The target is a glutaredoxin domain-containing protein from an unclassified Corynebacterium.

Target sequence: MTYHATVYSAPGCQRCRITALQLQKMGVDTTTVQIADHPDKAADMRARGELTLPLVEVSDEDGERFRWTDMRKDNLDALKALVNT

Starting antibody Fv, numbered sequentially along each chain: VH: DVQLQESGPSLVKPSQTLSLTCSVTGDSITKQIWSWIRKFPGNRLEYMGYVGNSEATYYNPSLKSRISITRDTSKNQYYLDLNSVTTEDTATYYCANLENDYWGQGTLVTVSA VL: DIVLTQSPATLSVTPGNSVSLSCRASQSVGDDLHWYQQKSHESPRLLIKAASTLVSGIPSRFSGSGSGTDFTLSINSVETEDFGMYFCQQDYGELDTFGGGTKLEIK

Predicted structure:
Amino acid sequence: MTYHATVYSAPGCQRCRITALQLQKMGVDTTTVQIADHPDKAADMRARGELTLPLVEVSDEDGERFRWTDMRKDNLDALKALVNT
Amino acid sequence: DVQLQESGPSLVKPSQTLSLTCSVTGDSITKQIWSWIRKFPGNRLEYMGYVGNSEATYYNPSLKSRISITRDTSKNQYYLDLNSVTTEDTATYYCANLENDYWGQGTLVTVSA
Amino acid sequence: DIVLTQSPATLSVTPGNSVSLSCRASQSVGDDLHWYQQKSHESPRLLIKAASTLVSGIPSRFSGSGSGTDFTLSINSVETEDFGMYFCQQDYGELDTFGGGTKLEIK
């Protein structure tokens, strides 16, 4: 499986930077974008009560596999395990 | 208003462990990234490491596993332990949350026989 | 490690004049370059984040520019409270690093 991640970030978001680096280190093709350029994503986060960046979306050939906000070591570890299988 | 305050000894002997506490008020340390940074004589700043969400940690490779950063969320404190210090570890130590620009006042630690 | 080289080491200026401080990175850091001020006996204070974003509450006479490897902090019409140390910092790499600083002092 080939995984792709989008990390929605903002200037000075330390947790966004750490998340993107961890995704890159595990070999996931990672794109970092500014949440300010994606108001639909910001609105969706507000509708879900998600107030903390990053927003992370991970997909494969079959569709979206993971979506989370904030820094989530548990989700990063789970994805790392999948990538290594 | 968020405040960070370093505490611990101001004098440590060579080969001992340097242990510092950062007490945080006004915000919970259970989220975000909580760092230690030191400033050497001569104004050189060095990032030492962090503890963050889910006990995630990072340590500057130059400190070669002599560093440990931990937290106690029930006390809203996080800690620096630096083992086997030498006089080259003499510095002003800051606890900080860089994302929000929160800094302690800094504490000078001198390593001397 | 990503090395940040600041120049000049000391910059003497008469209040009212404008100055520019340089920070050069040993490799590209994109826009992940931040500027701090530190006055004597104080903690660092963030002025500019992500190369050019002025932090809320920082006077508009401060501005930042550049991307990649070459960055500039500009102070238009220096005021007496501006004297002190200025550091650049990058967080593009896994390890944050700081420049050696520029001391801004009265001429």
């Amino acid at each position: 499986m080939t995984y792709h991640a989008t990390v929605y970030s903002a200037p000075g978001c330390q947790r966004c930077r750490i998340t993107a680096l961890q995704l890159q280190k595990m070999g996931v093709d990672t794109t970092t974008v500014q949440i300010a350029d994606h108001p639909d994503k910001a609105a969706d986060m507000r509708a879900r009560g998600e107030l903390t960046l990053p927003l992370v979306e991970v997909s494969d050939e079959d569709g979206e596999r993971f979506r989370w906000t904030d820094m989530r070591k548990d989700n990063l570890d789970a994805l790392k395990a999948l990538v290594n299988t | 208003d968020v405040q960070l305050q370093e505490s611990g000894p101001s004098l440590v002997k060579p080969s001992q462990t340097l242990s510092l506490t950062c007490s945080v008020t006004g915000d919970s340390i259970t989220k975000q990234i909580w760092s230690w940074i030191r400033k050497f004589p001569g104004n050189r700043l060095e990032y030492m490491g962090y503890v963050g969400n889910s006990e995630a940690t990072y340590y500057n490779p130059s400190l070669k596993s002599r560093i440990s950063i931990t937290r106690d969320t029930s006390k809203n404190q996080y800690y620096l332990d630096l083992n086997s210090v030498t006089t080259e570890d003499t510095a002003t130590y800051y606890c900080a949350n860089l994302e929000n620009d929160y800094w302690g006042q800094g504490t000078l630690v001198t390593v001397s026989a | 490690d990503i090395v940040l080289t600041q120049s000049p080491a000391t910059l003497s200026v008469t209040p009212g004049n404008s100055v520019s401080l340089s920070c050069r990175a040993s490799q590209s850091v994109g826009d992940d370059l931040h500027w701090y001020q530190q006055k004597s006996h104080e903690s660092p204070r963030l002025l500019i984040k992500a190369a050019s974003t002025l932090v809320s509450g920082i006077p508009s006479r401060f501005s930042g520019s550049g991307s990649g490897t070459d960055f500039t902090l500009s102070i238009n019409s220096v005021e007496t409270e501006d004297f002190g140390m200025y550091f650049c910092q990058q967080d593009y790499g896994e390890l944050d690093t700081f420049g050696g600083g520029t001391k801004l002092e009265i001429k």

All structures and binding outcomes here are computed predictions, not measurements.

## Heavy-chain K31R, light-chain D96E

Relative to the starting design, heavy-chain K31R with light-chain D96E strengthens the predicted interaction. Heavy-chain R31 keeps the salt bridge to target D70 and adds a hydrogen bond to T52, despite nearing the like-charged R15. Light-chain E96 keeps the salt bridge to target R17 and adds a hydrogen bond to Q14. Longer reach with unchanged charge may help at either site. This mutant becomes the baseline.

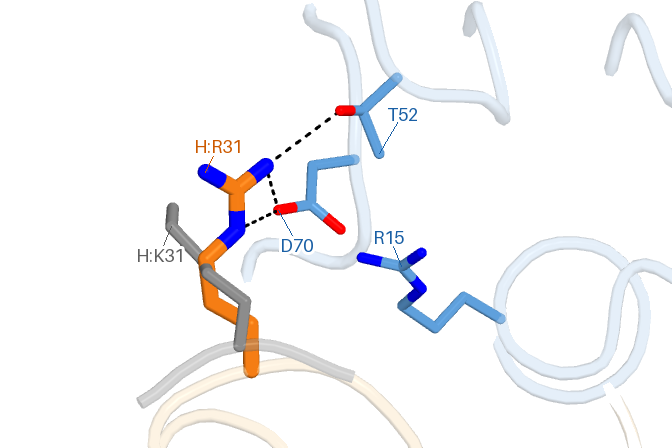
Heavy-chain K31R beside target R15, T52 and D70, with the old side chain gray, the new orange and target residues blue. Each close-up shows one of several predicted models, with close polar atoms joined by dashes; the text counts only contacts that most of the models share.

## Heavy-chain E99L, light-chain D91Y

For heavy-chain E99L with light-chain D91Y, predicted binding is far worse, and no reliable pose emerges. The original acids form salt bridges with target R15 and R17, respectively. Neutral replacements cannot, which may explain the loss, though either mutation could be responsible.

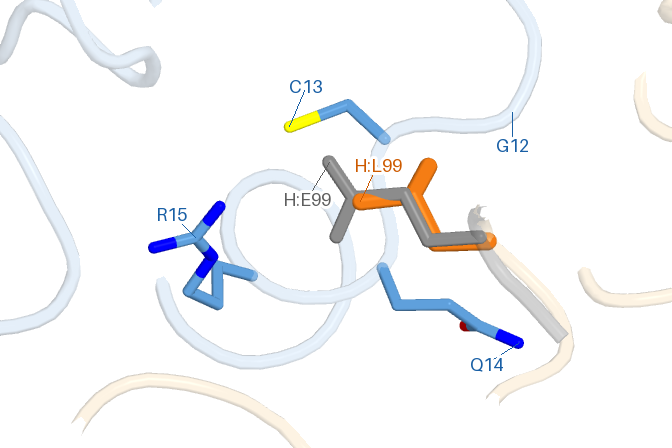
Heavy-chain E99L laid onto the earlier pose, near target C13, Q14 and R15.

## Heavy-chain Y50I/N53V

With heavy-chain Y50I/N53V, modelled binding drops sharply and the docking becomes uncertain. In the baseline, heavy-chain Y50 rests against target I18, while heavy-chain N53 hydrogen-bonds to target D70 and the M71 backbone. Isoleucine lacks the broad ring, and valine's side chain cannot hydrogen-bond.

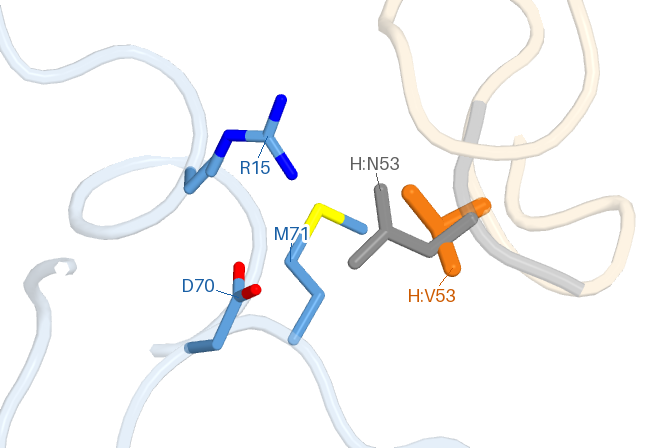
Heavy-chain N53V near target R15, D70 and M71.

## Heavy-chain Y50G

Against the baseline, heavy-chain Y50G makes the predicted interaction much weaker, again without a dependable pose. Glycine leaves no side chain to cover target I18, so the ring probably supplies important packing.

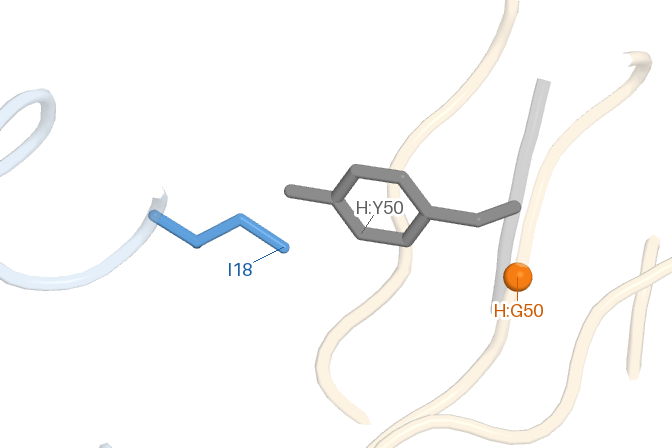
Heavy-chain Y50G near target I18.

## Heavy-chain A56L

The heavy-chain A56L mutant is predicted to bind better. Alanine only grazes target M71, whereas leucine packs against both M71 and K73, plausibly burying more nonpolar surface. Elsewhere, heavy-chain E99 trades its salt bridge to target R15 for contact with G12 and a hydrogen bond to the Q14 backbone. Heavy-chain Q32 and light-chain K49 lose contact with target R15 and P11, respectively. The mutation joins the baseline.

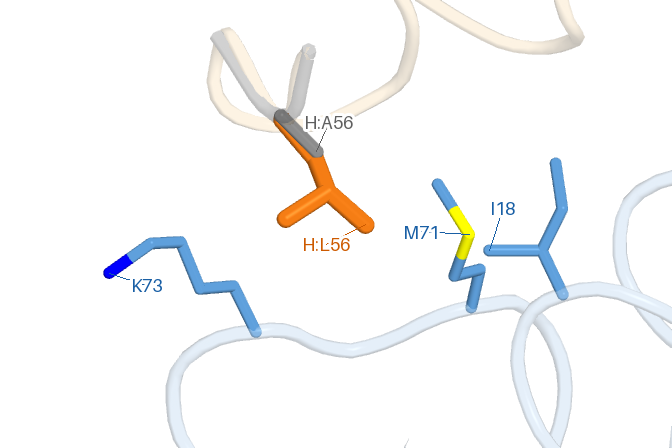
Heavy-chain A56L near target I18, M71 and K73.

## Heavy-chain I33G

On trying heavy-chain I33G, computed binding falls steeply, and the antibody cannot be placed with confidence. Isoleucine here touches target Q14, R15, I18 and M71, so removing its side chain probably hollows out the middle of the interface.

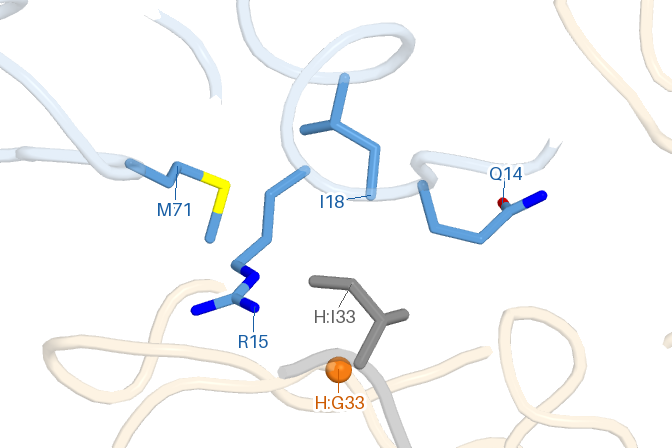
Heavy-chain I33G laid onto the earlier pose, among target Q14, R15, I18 and M71.

## Heavy-chain S54D/E55D

Compared with the baseline, heavy-chain S54D/E55D weakens the predicted interaction. Like serine, heavy-chain D54 packs against target K73. It adds a hydrogen bond to that residue's backbone but sits near target D74, where repulsion may outweigh the gain. Neither acid at heavy-chain position 55 makes lasting contact.

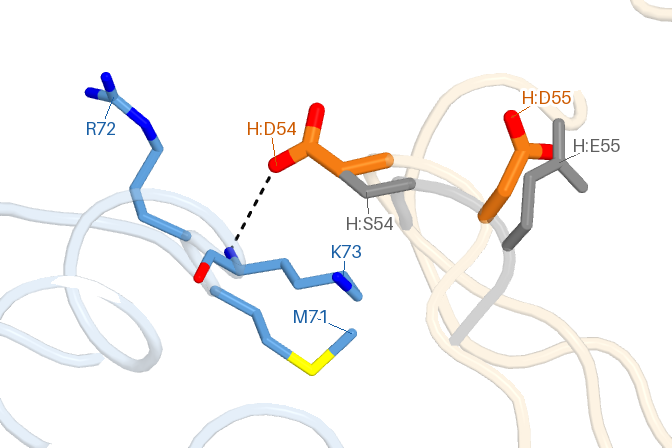
Heavy-chain S54D/E55D near target M71, R72 and K73.

## Light-chain E96P

For light-chain E96P, the modelled interface binds worse. Glutamate forms a salt bridge with target R17, which proline merely brushes. Losing that charge pair is the likely cost, even though heavy-chain E99 regains its salt bridge to target R15.

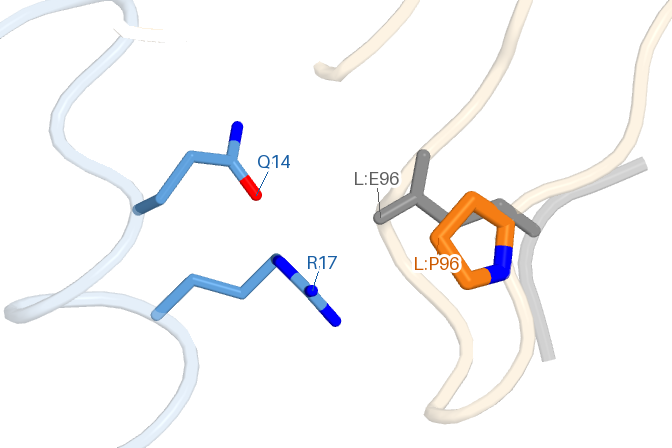
Light-chain E96P near target Q14 and R17.

## Heavy-chain L56Y, light-chain D32F

With heavy-chain L56Y and light-chain D32F, predicted binding drops. The tyrosine retains leucine's contacts with target M71 and K73 and adds a hydrogen bond to Q22. Light-chain position 32 has no persistent contact before or after. These contacts do not explain the decline, and neither mutation can be singled out.

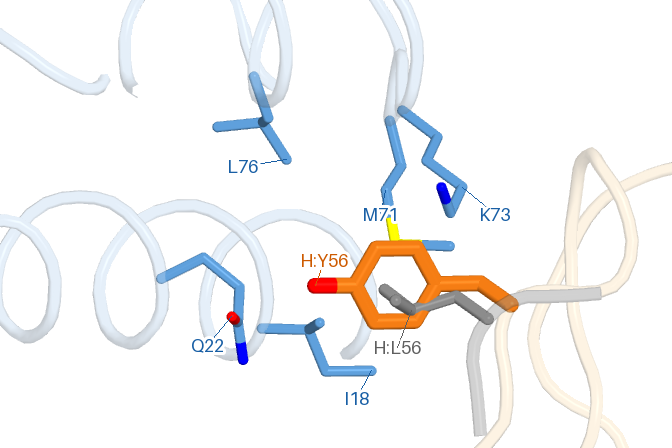
Heavy-chain L56Y near target Q22, M71 and K73.

## Heavy-chain N53D, light-chain G93N

Relative to the baseline, heavy-chain N53D with light-chain G93N greatly weakens the predicted interaction. Heavy-chain position 53 loses its hydrogen bonds to target D70 and M71, plausibly because aspartate lacks asparagine's donor group and repels D70. Light-chain position 93 also loses its backbone hydrogen bond to target R17, so both changes are suspects.

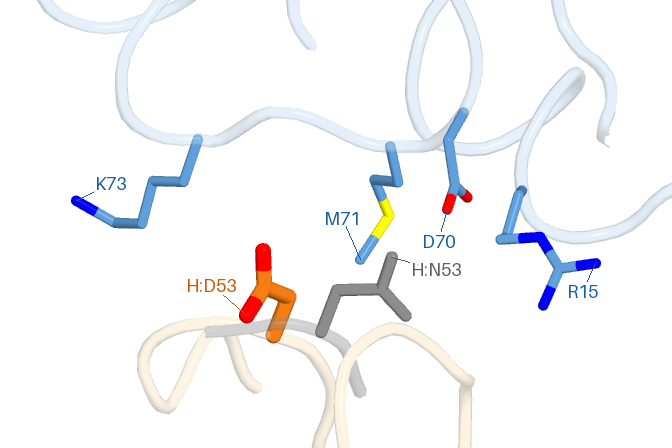
Heavy-chain N53D near target D70, M71 and K73.

## Heavy-chain S54D

The mutant with heavy-chain S54D alone is predicted to bind worse. The antibody adopts a different pose, in which the aspartate hydrogen-bonds to the backbone of target T32 instead of lying against K73. A new bond in a different pose is no evidence of a better fit at the original site.

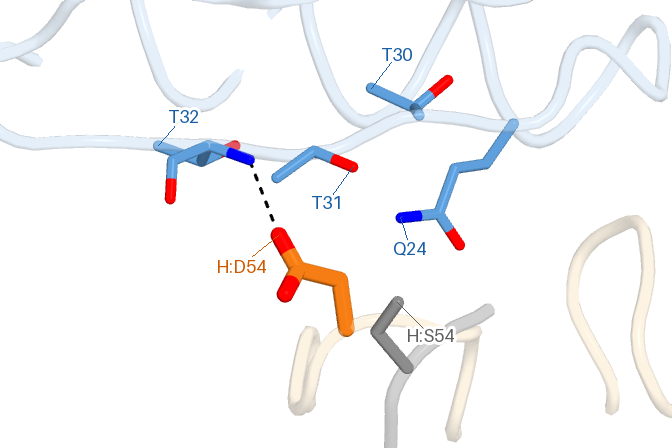
Heavy-chain S54D near target T30, T31 and T32, with the old binder laid onto the new pose.

## Heavy-chain R31F/N53T

With heavy-chain R31F/N53T, computed binding falls a long way, leaving no trustworthy pose. Both original residues engage target D70. Phenylalanine cannot form arginine's salt bridge, and threonine may be too short to reproduce asparagine's hydrogen bonds.

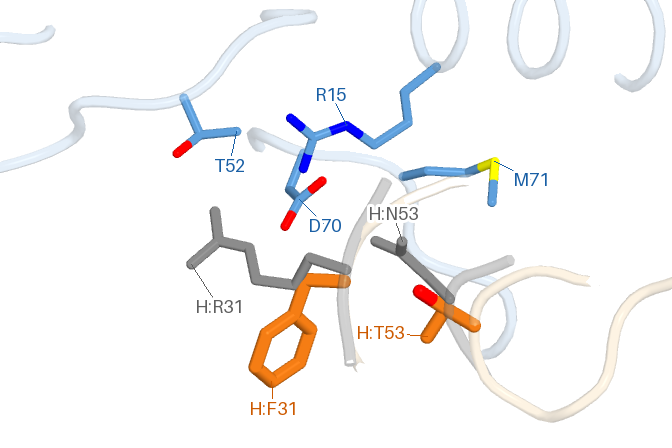
Heavy-chain R31F/N53T laid onto the earlier pose, near target R15, T52, D70 and M71.

## Heavy-chain S54D/E55D, light-chain Y92K

Against the baseline, heavy-chain S54D/E55D with light-chain Y92K makes the predicted interaction stronger. Heavy-chain D54 again bonds to the target K73 backbone near D74, and heavy-chain D55 makes no stable contact. That pair fared worse by itself, so light-chain Y92K makes the difference in this combination. Neither tyrosine nor lysine there consistently touches the target, leaving the gain unexplained. All three mutations enter the baseline.

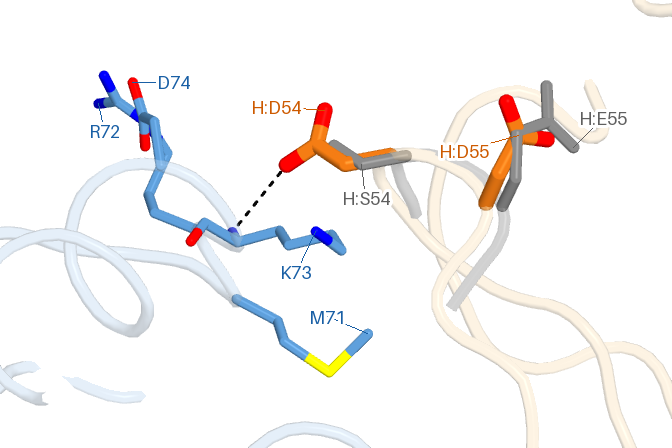
Heavy-chain S54D/E55D near target R72, K73 and D74.

## Heavy-chain I33L

For heavy-chain I33L, modelled binding is much worse. Leucine still meets target Q14, R15 and M71 but loses I18. The two side chains are isomers with different branching, which suggests that shape matters here as well as hydrophobicity.

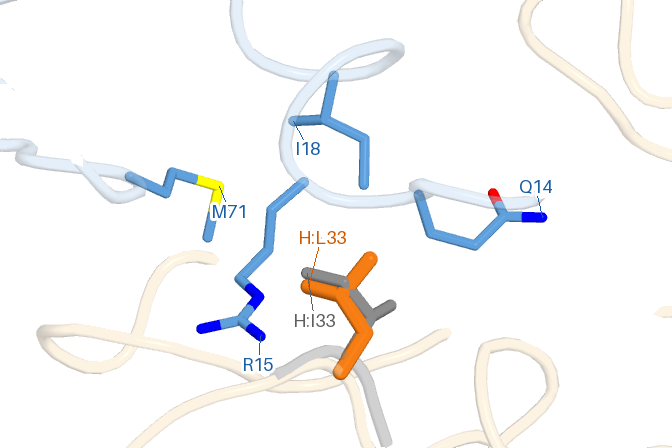
Heavy-chain I33L among target Q14, R15, I18 and M71.

## Heavy-chain R31L/D54A/L56N

On trying heavy-chain R31L/D54A/L56N, predicted binding drops sharply. The leucine gives up the salt bridge to target D70, the alanine loses the hydrogen bond to the target K73 backbone, and the asparagine keeps contact with target M71 but not K73. These losses probably add up, though their shares are unknown.

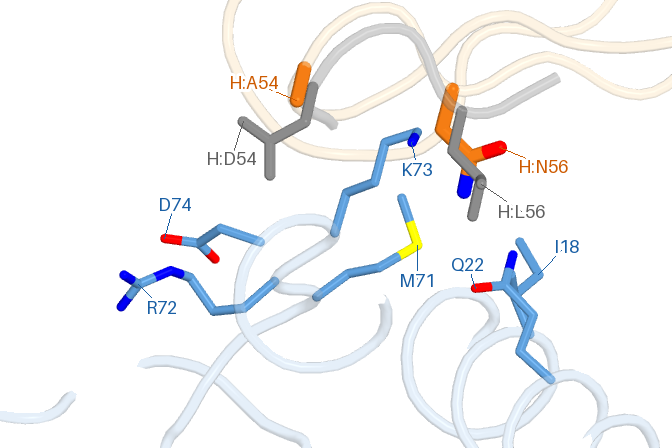
Heavy-chain D54A/L56N near target M71, K73 and D74.

## What this target wants

The best design carries heavy-chain K31R/S54D/E55D/A56L and light-chain Y92K/D96E. It is predicted to bind far better than the start, with a confidently modelled interface.

Final sequence: VH: DVQLQESGPSLVKPSQTLSLTCSVTGDSITRQIWSWIRKFPGNRLEYMGYVGNDDLTYYNPSLKSRISITRDTSKNQYYLDLNSVTTEDTATYYCANLENDYWGQGTLVTVSA VL: DIVLTQSPATLSVTPGNSVSLSCRASQSVGDDLHWYQQKSHESPRLLIKAASTLVSGIPSRFSGSGSGTDFTLSINSVETEDFGMYFCQQDKGELETFGGGTKLEIK

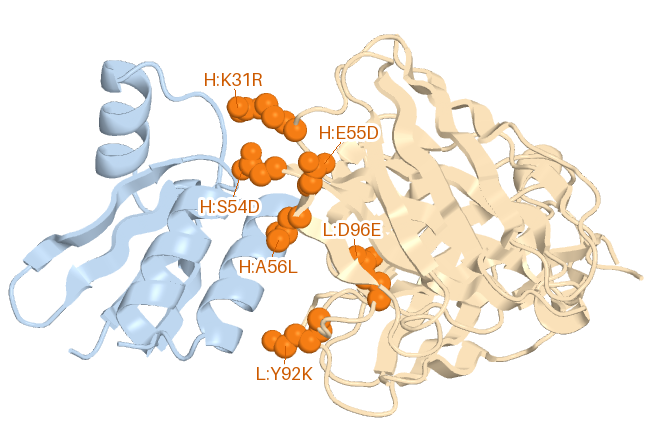
The final complex, with the target pale blue, the binder pale orange and side chains that differ from the start as orange spheres.

The predictions favor closely fitted nonpolar packing over target I18 and M71: isoleucine at heavy-chain 33, tyrosine at 50 and leucine at 56. Around this core, they favor heavy-chain R31 and the hydrogen-bond donor N53 facing target D70, and an acid at light-chain 96 facing target R17.

Light-chain D91 and G93 also meet target R17, light-chain E94 pairs with target K25, and heavy-chain E99 lies along target G12 to Q14. These seem worth keeping, although none is tested alone.

The predictions argue against shrinking or reshaping the core side chains, or removing the partners of target D70 and R17. An acid at heavy-chain 54, near target D74, calls for caution: it appears in an improved design only alongside heavy-chain E55D and light-chain Y92K.